The target was a DUF4375 domain-containing protein from Paenibacillus.

Target sequence: MILRRISKDLLIESPYEEWNAFIDLIAMEEYEDLNQIQRIAHLCFWYDSEVQNGGHIQYFENKGTEKVNETINALKSLGASKQADILGEAYRQYSLKIRKTINTVLGFVMASREGEYERFDNQYYDCEPNVTELLEKYFVANKEHFVELV

Starting minibinder: MNEFTNTLFDLSGEIRQMAQEIHRRRLGVYFFAEETEDGGYRYQVYRAEDGEVKEVTYEELVKIIREVSAQ

Here is the predicted structure of the unmutated complex.
Amino acid sequence: MILRRISKDLLIESPYEEWNAFIDLIAMEEYEDLNQIQRIAHLCFWYDSEVQNGGHIQYFENKGTEKVNETINALKSLGASKQADILGEAYRQYSLKIRKTINTVLGFVMASREGEYERFDNQYYDCEPNVTELLEKYFVANKEHFVELV
Amino acid sequence: MNEFTNTLFDLSGEIRQMAQEIHRRRLGVYFFAEETEDGGYRYQVYRAEDGEVKEVTYEELVKIIREVSAQ
């Protein structure tokens, strides 16, 4: 089980280094090297990051669709049932047609400005609790799966 | 396409949050970071008012994010 190790002394001086270590693990380690508990956080973190940065179109274009169904299940396990429903709806719409390959930054901008996923993005941004809040709770409840104090 | 649209993960937390807010407000400004072969980054900005993608330095990117966020 891959863990981040943090000295107890560091946490006294900088309490949120524990959170930083959690995020570093779930963002930077390969999906194949993570266990099931860690994969839940990993998938939810990357979905949230992509949608926050550029909406659902950015998520689909950067991450593809291979792990969408697993990500939907990970969101449900996290307690993000509304977000899971939104991703499912957006994925259904993404799957309705053959799409041109987007291979340039300008091509991505033009596709994004068409606004196909604007409704799903707006719904996602309005969800309470949001994925970051749920990841915080998930980390606290499963801390021994991410961080080891030394 | 996936190689040209990054999560902006290399930005500081504050600057990344500002960029995310610019996206949510639909201000017509788009930011990109692409990892180069040597492990560095190439940054690009699209402004709807300009209609073109421009390559910028990291410092220019941060300045644009701060300026647009303040509108």
């Amino acid at each position: 089980m891959i863990l981040r190790r943090i000295s107890k002394d560091l946490l006294i001086e900088s309490p949120y280094e524990e959170w930083n270590a959690f995020i570093d693990l779930i963002a930077m380690e390969e999906y194949e090297d993570l266990n099931q508990i860690q994969r839940i956080a990993h998938l939810c973190f990357w979905y949230d990051s992509e949608v926050q940065n550029g909406g659902h179109i950015q998520y689909f274009e950067n991450k593809g669709t291979e792990k969408v169904n697993e990500t939907i299940n990970a969101l449900k396990s996290l307690g993000a049932s509304k977000q899971a429903d939104i991703l499912g709806e957006a994925y259904r719409q993404y799957s309705l047609k053959i799409r041109k390959t987007i291979n340039t930054v300008l091509g991505f901008v033009m596709a994004s400005r068409e606004g196909e996923y604007e409704r799903f993005d707006n719904q996602y941004y309005d969800c309470e609790p949001n994925v970051t809040e749920l990841l915080e709770k998930y980390f606290v409840a499963n801390k021994e799966h991410f961080v080891e104090l030394v | 396409m996936n190689e040209f649209t990054n999560t902006l993960f290399d930005l500081s937390g504050e600057i990344r949050q500002m960029a995310q807010e610019i996206h949510r407000r639909r201000l017509g400004v788009y930011f990109f970071a692409e990892e180069t072969e040597d492990g560095g980054y190439r940054y690009q900005v699209y402004r709807a008012e300009d209609g073109e993608v421009k390559e910028v330095t990291y410092e220019e990117l941060v300045k644009i994010i701060r300026e647009v966020s303040a509108q």

All structures and binding effects described here came from computational prediction, not from laboratory measurement.

## Design 1

With Thr7 to Leu, Gln20 to His and Ala48 to Tyr engineered into the binder, the target was predicted to find it a far looser partner. Loop residue Thr7 had touched target Trp46 and made a backbone hydrogen bond to Asn53; leucine kept neither. In helix 1, His20 still lay against target Gln52 and Asn53 but lacked glutamine's hydrogen bond to Asn53. The lost bonds may have outweighed the packing that loop residue Tyr48 gained on target Arg113, although no substitution was isolated.

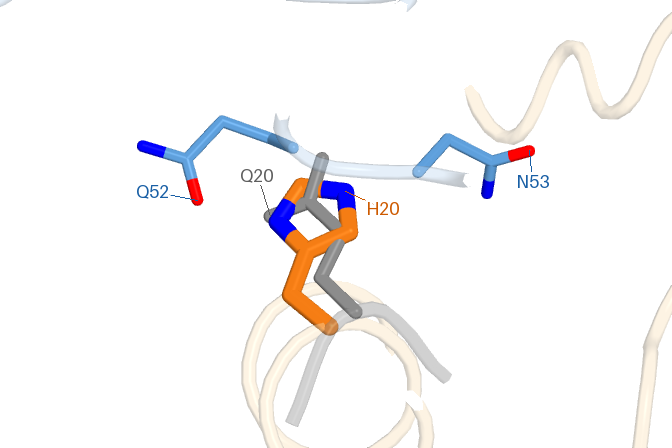
Gln20 to His beside target Gln52 and Asn53, with the old side chain gray, the new one orange and target residues blue. Throughout, dashed lines are the polar contacts of just the one model drawn; a bond that most other predictions lack is treated as absent in the text.

## Design 2

Versus the incumbent, still the starting binder, the Tyr46 to Trp variant was predicted to be the stronger binder. In strand 2, tyrosine had rested on target Leu106 and Val109. Tryptophan gave up Leu106 but covered Val109, Met110 and Arg113, while binder Tyr30 gained contact with Ser112. The larger ring probably suited this mostly nonpolar helical surface. This design became the incumbent.

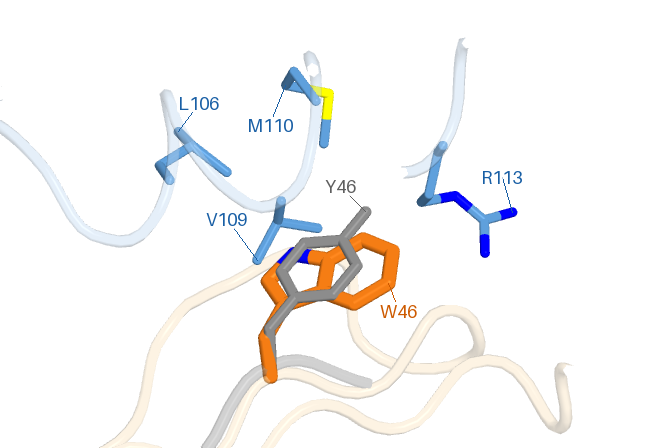
Tyr46 to Trp with target Leu106, Val109, Met110 and Arg113.

## Design 3

As for Glu3 to Lys, the binder ended up binding worse in the prediction. Glutamate, in the N-terminal loop, had no stable target contact, and lysine only grazed target Asn62. Binder Gln20 lost its hydrogen bond to target Asn53, but the contacts did not reveal how the charge reversal caused this.

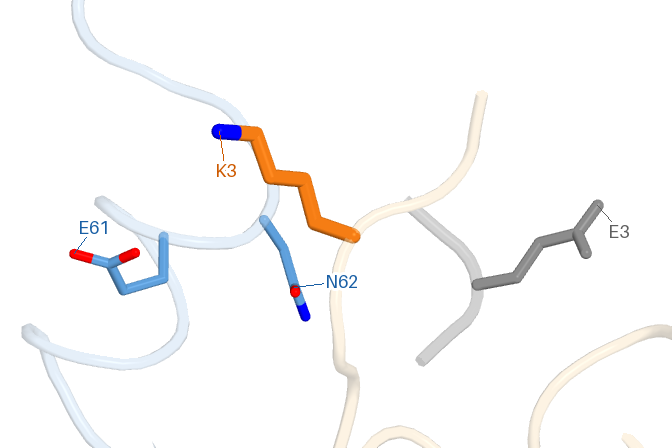
Glu3 to Lys near target Glu61 and Asn62, with the old binder overlaid on the new pose.

## Design 4

With Asn2 to Ile built in, the target was expected to find the binder an essentially unchanged partner. This loop asparagine had brushed target Glu61 and Asn62, and isoleucine brushed only Asn62, apparently burying too little surface to matter. The incumbent stayed.

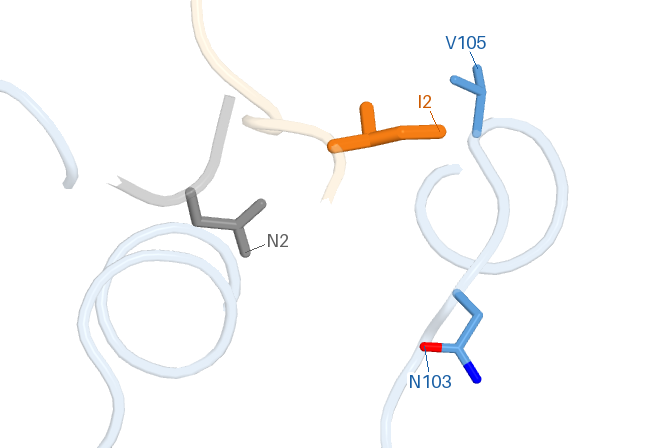
Asn2 to Ile near target Asn103 and Val105, with the old binder overlaid on the new pose.

## Design 5

Against the incumbent, the Phe4 to Leu variant was computed to be the weaker binder. The loop phenylalanine had packed against target Asn103 and Thr104, whereas leucine merely skimmed Asn62 and Thr104. The smaller side chain probably could not replace the ring's broad contact.

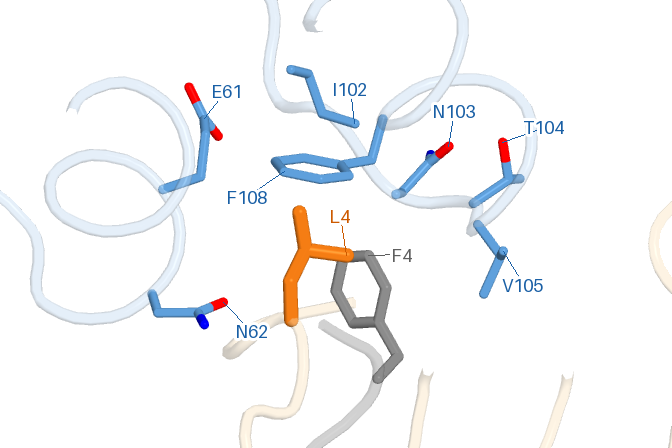
Phe4 to Leu with target Asn62, Asn103, Thr104 and their neighbors.

## Design 6

As for Phe9 to Trp, Arg16 to Phe and Trp46 to Glu together, predicted binding ended up far worse. Loop residue Phe9 had sat against target Ala27, Met28, Phe45 and Trp46, while Arg16 in helix 1 had hardly reached Asn53. The variant could not be placed reliably, so its contacts were unknown. Putting a charge where the binder's Trp46 had covered target Val109 and Met110 was a plausible but unproven cause.

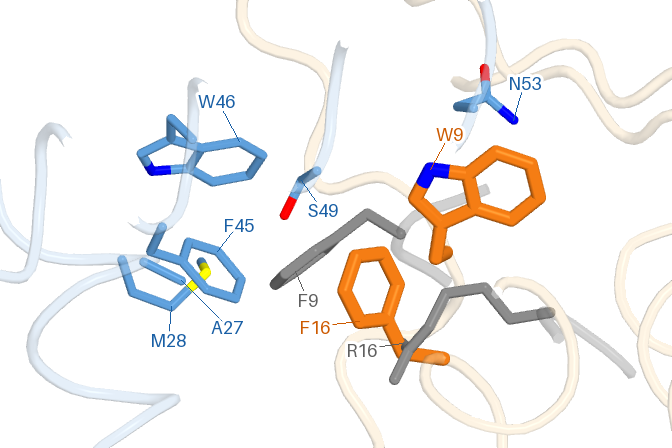
Phe9 to Trp and Arg16 to Phe with target Ala27, Met28, Phe45, Trp46 and Asn53.

## Design 7

Once Thr5 to Asn was introduced, the modelled target found the binder about as tight a partner as before. The loop threonine's hydrogen bond to target Asn62 faded to a glancing contact, while binder Phe4 gained packing on target Phe108. The bond was either worth little or compensated for. The incumbent was retained.

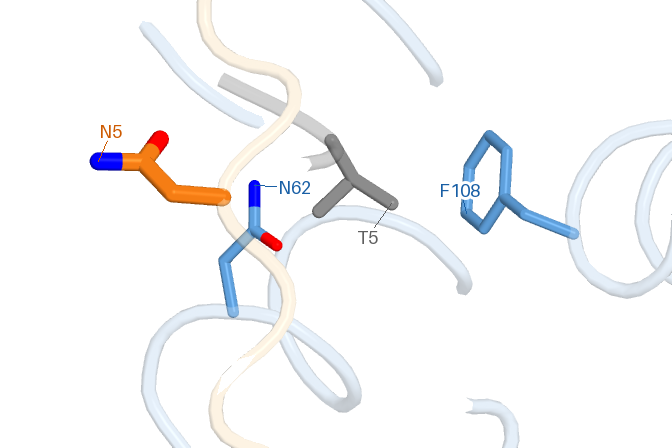
Thr5 to Asn with target Asn62 and Phe108.

## Design 8

Compared with the incumbent, the His23 to Thr variant was predicted to be much the weaker binder. From helix 1, histidine had lain over target Asn53 and Gly54 and hydrogen-bonded to Tyr125 and the Gly55 backbone. Threonine reached only Asn53, bonding to its backbone, and binder Gln20 lost its own bond to that residue. Glycines leave the backbone exposed, and a flat ring probably covered it better than a short, branched side chain could.

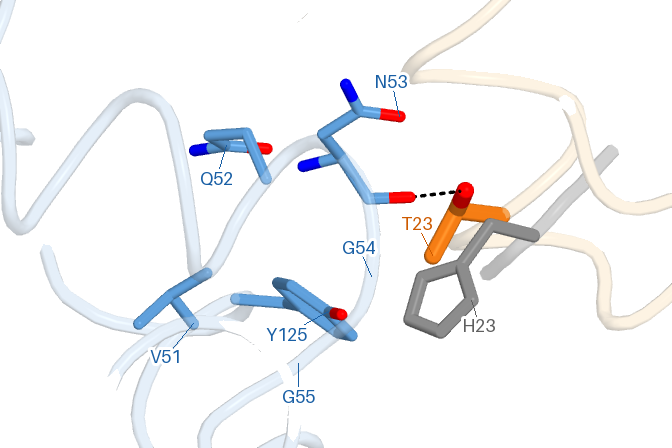
His23 to Thr with target Asn53, Gly54, Gly55 and Tyr125.

## Design 9

As for Asn6 to Phe, the binder was predicted to bind about as well as before. The loop asparagine had only grazed target Trp46 and Asn62, whereas phenylalanine settled against Gln58 and Phe108. Why this added packing brought no gain was unclear, and it was not carried forward.

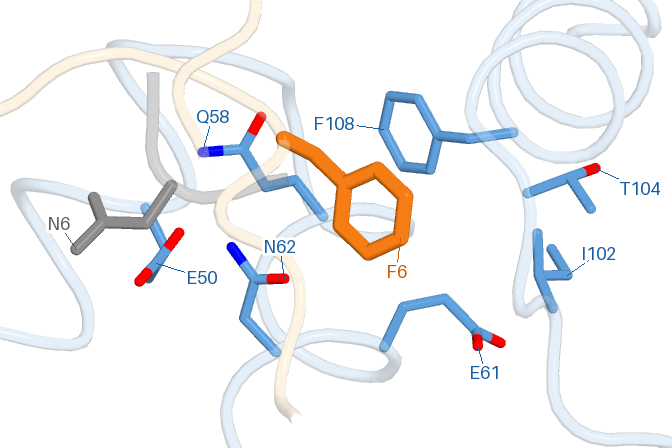
Asn6 to Phe with target Gln58, Asn62, Phe108 and their neighbors.

## Design 10

With Leu8 to Lys in place, the target was expected to find the binder neither a tighter nor a looser partner. Leucine had leaned on target Asn53, and lysine held no lasting contact. In the same binder loop, Phe4 picked up target Phe108 and Thr5 hydrogen-bonded to Gln58, perhaps offsetting the loss. The incumbent remained.

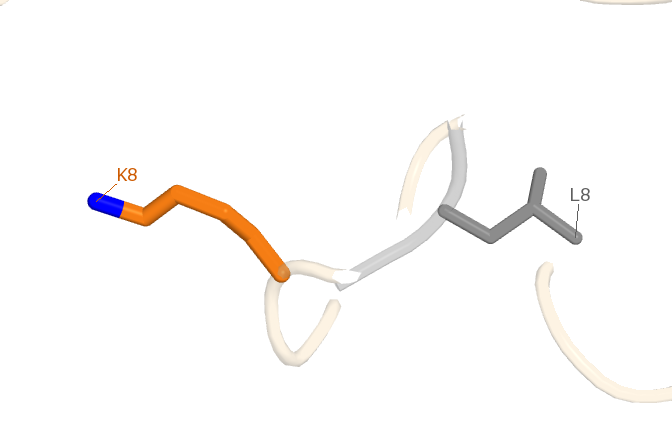
Leu8 to Lys, with the old binder overlaid on the new pose and no target residue close enough to draw.

## Design 11

Versus the incumbent, the Arg16 to Gln variant was modelled as an equally good binder and was not adopted. Both side chains made only marginal contact with target Asn53 from helix 1, suggesting that the positive charge contributed little.

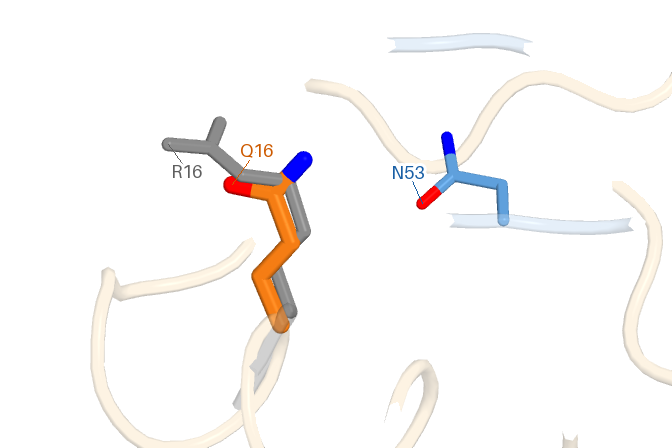
Arg16 to Gln near target Asn53.

## Design 12

As for Thr5 to Leu, His23 to Phe and Gly28 to Asp, the binder ended up with better predicted binding. Loop residue Leu5 lost threonine's hydrogen bond to target Asn62 and only brushed the surface. In helix 1, Phe23 gave up histidine's hydrogen bonds but lay across target Asn53, Gly54 and Gly55. In the following loop, Asp28 formed a salt bridge with target Arg113, which glycine had scarcely touched, and binder Arg26 gained one with Asp121.

Ring packing and charge pairing were both plausible contributors, but their effects could not be separated. All three substitutions joined Trp46 in the new incumbent.

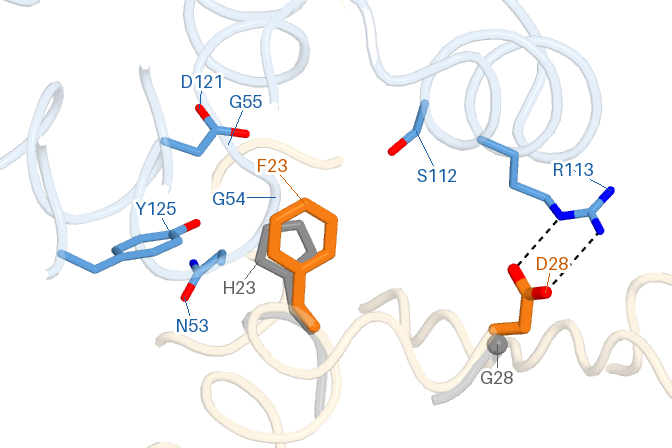
His23 to Phe and Gly28 to Asp with target Asn53, Gly54, Gly55 and Arg113.

## Design 13

With Leu5 to Asn, Arg26 to Ser and Thr36 to Leu engineered in, the target was predicted to find the binder a comparable partner. Loop position 5 stayed peripheral, and position 36 in strand 1 had no stable contact either way. Ser26 lost the loop arginine's packing on target Glu118 and salt bridge to Asp121. Binder Leu27 may have compensated by packing against target Arg113 and bonding to it through the backbone. The incumbent stood.

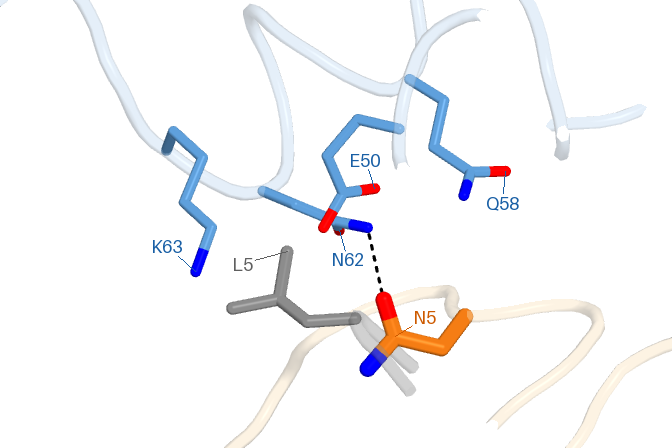
Leu5 to Asn near target Glu50, Gln58, Asn62 and Lys63.

## Design 14

Against the current incumbent, the Asn2 to Ile variant was again computed to be an equally good binder and was not kept. Either loop residue just skimmed target Asn62, consistent with a position at the fringe of the interface.

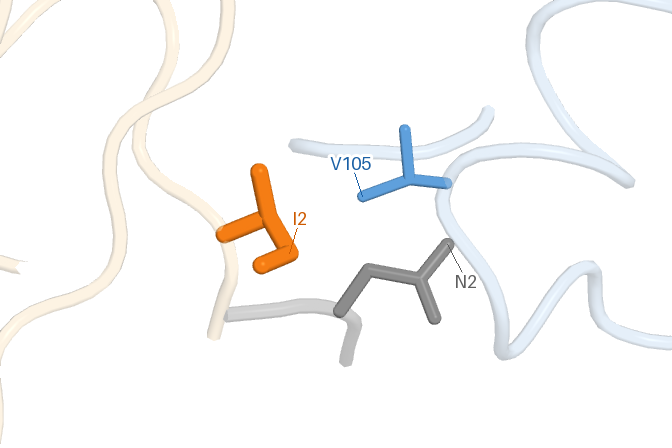
Asn2 to Ile near target Val105, with the old binder overlaid on the new pose.

## Design 15

As for Phe9 to Trp, Phe23 to Trp and Val53 to Ile, predicted binding ended up about where it had been. Loop residue Trp9 kept target Ala27 and Phe45 and added Ile23 and Trp46. In helix 1, Trp23 preserved the packing over target Asn53 to Gly55 and hydrogen-bonded to Tyr125. The binder's loop residue Ile53, like valine, touched target Val105 and Leu106. These larger side chains seemed to fit without net benefit, although binder Tyr30 lost contact with target Phe108. None was carried forward.

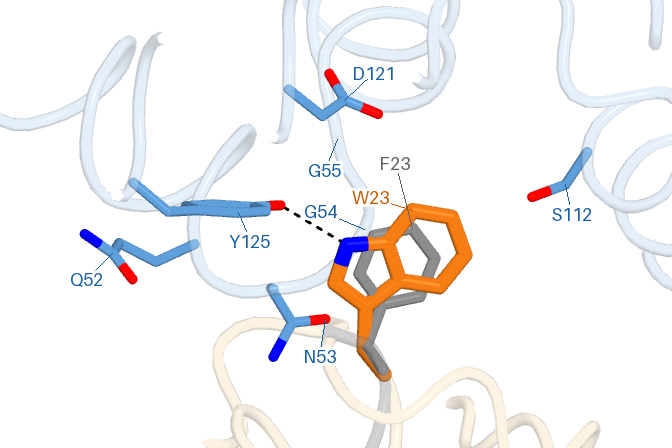
Phe23 to Trp with target Asn53, Gly54, Gly55 and Tyr125.

## Design 16

Once Gln20 to Thr, Phe23 to Leu and Tyr30 to His were introduced, the target was expected to find the binder a much looser partner. The helix 1 substitutions replaced the side chains that had hydrogen-bonded to target Asn53 and covered Gly54 and Gly55. In strand 1, Tyr30 had spanned target Phe108, Val109, Ser112 and Arg113, with a hydrogen bond to Ser112. No dependable pose emerged, but shrinking all three side chains may have weakened both patches at once.

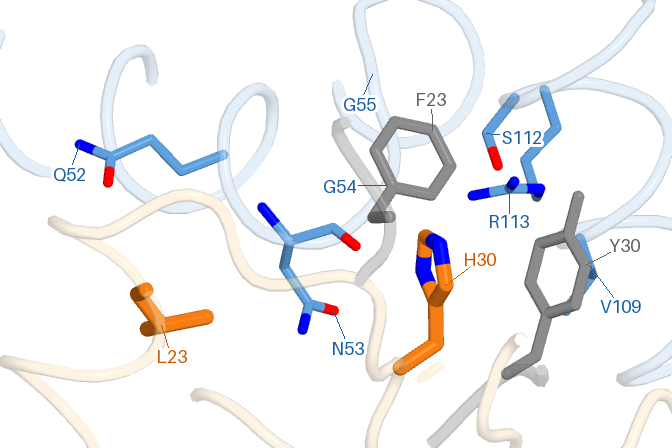
Tyr30 to His and Phe23 to Leu with target Asn53, Gly54, Gly55, Val109, Ser112 and Arg113.

## Design 17

Versus the incumbent, the variant carrying Asn2 to Ser, Phe32 to Met and Val53 to Tyr was predicted to be by far the weaker binder. Loop residue Ser2 lost only a faint contact. In strand 1, Phe32 had covered target Val105, Phe108 and Val109, but methionine retained only Phe108. The binder's loop residue Tyr53 kept target Val105 but lost Leu106, and binder Tyr30 no longer bonded to Ser112. Poorer coverage of the hydrophobic helix was the likely cause, though no substitution could be singled out.

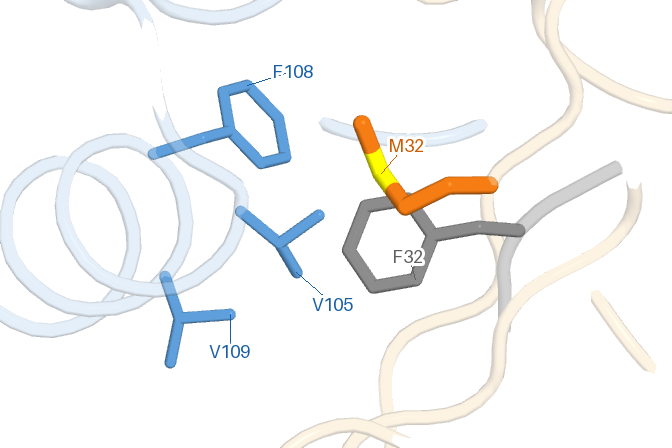
Phe32 to Met with target Val105, Phe108 and Val109.

## The resulting binder

Design 12 was the best overall, with a confidently modelled interface and better predicted binding than the start. It carried Thr5 to Leu, His23 to Phe, Gly28 to Asp and Tyr46 to Trp.

Final sequence: MNEFLNTLFDLSGEIRQMAQEIFRRRLDVYFFAEETEDGGYRYQVWRAEDGEVKEVTYEELVKIIREVSAQ

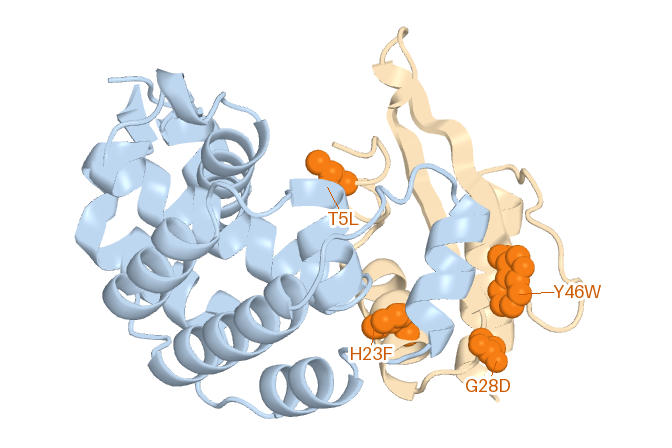
The final complex, with the target pale blue, the binder pale orange and the substituted side chains as orange spheres.

## What the predictions favored

Along the target helix from Val105 to Arg113, the predictions favored aromatic coverage by binder Tyr30, Phe32 and Trp46, with valine or isoleucine at binder position 53. Trp46 was the only improvement traced to a single substitution. Over target Asn53 to Gly55, they favored a ring at binder position 23, whether histidine, phenylalanine or tryptophan, alongside Gln20 hydrogen-bonding to Asn53.

In the binder's N-terminal loop, phenylalanine was preferred to leucine at position 4, and an aromatic residue at 9 covered target Ala27 and Phe45. Binder Asp28 paired with target Arg113, though its own contribution was never isolated, and the salt bridge from binder Arg26 appeared replaceable. Binder positions 2, 5, 6, 8 and 16 each tolerated a single substitution.

The predictions argued against Thr23, Leu4 and Lys3 in the binder individually. Less certainly, because the evidence came from combined substitutions, they disfavored a charge at position 46, replacing Gln20, or shrinking the rings at 30 and 32.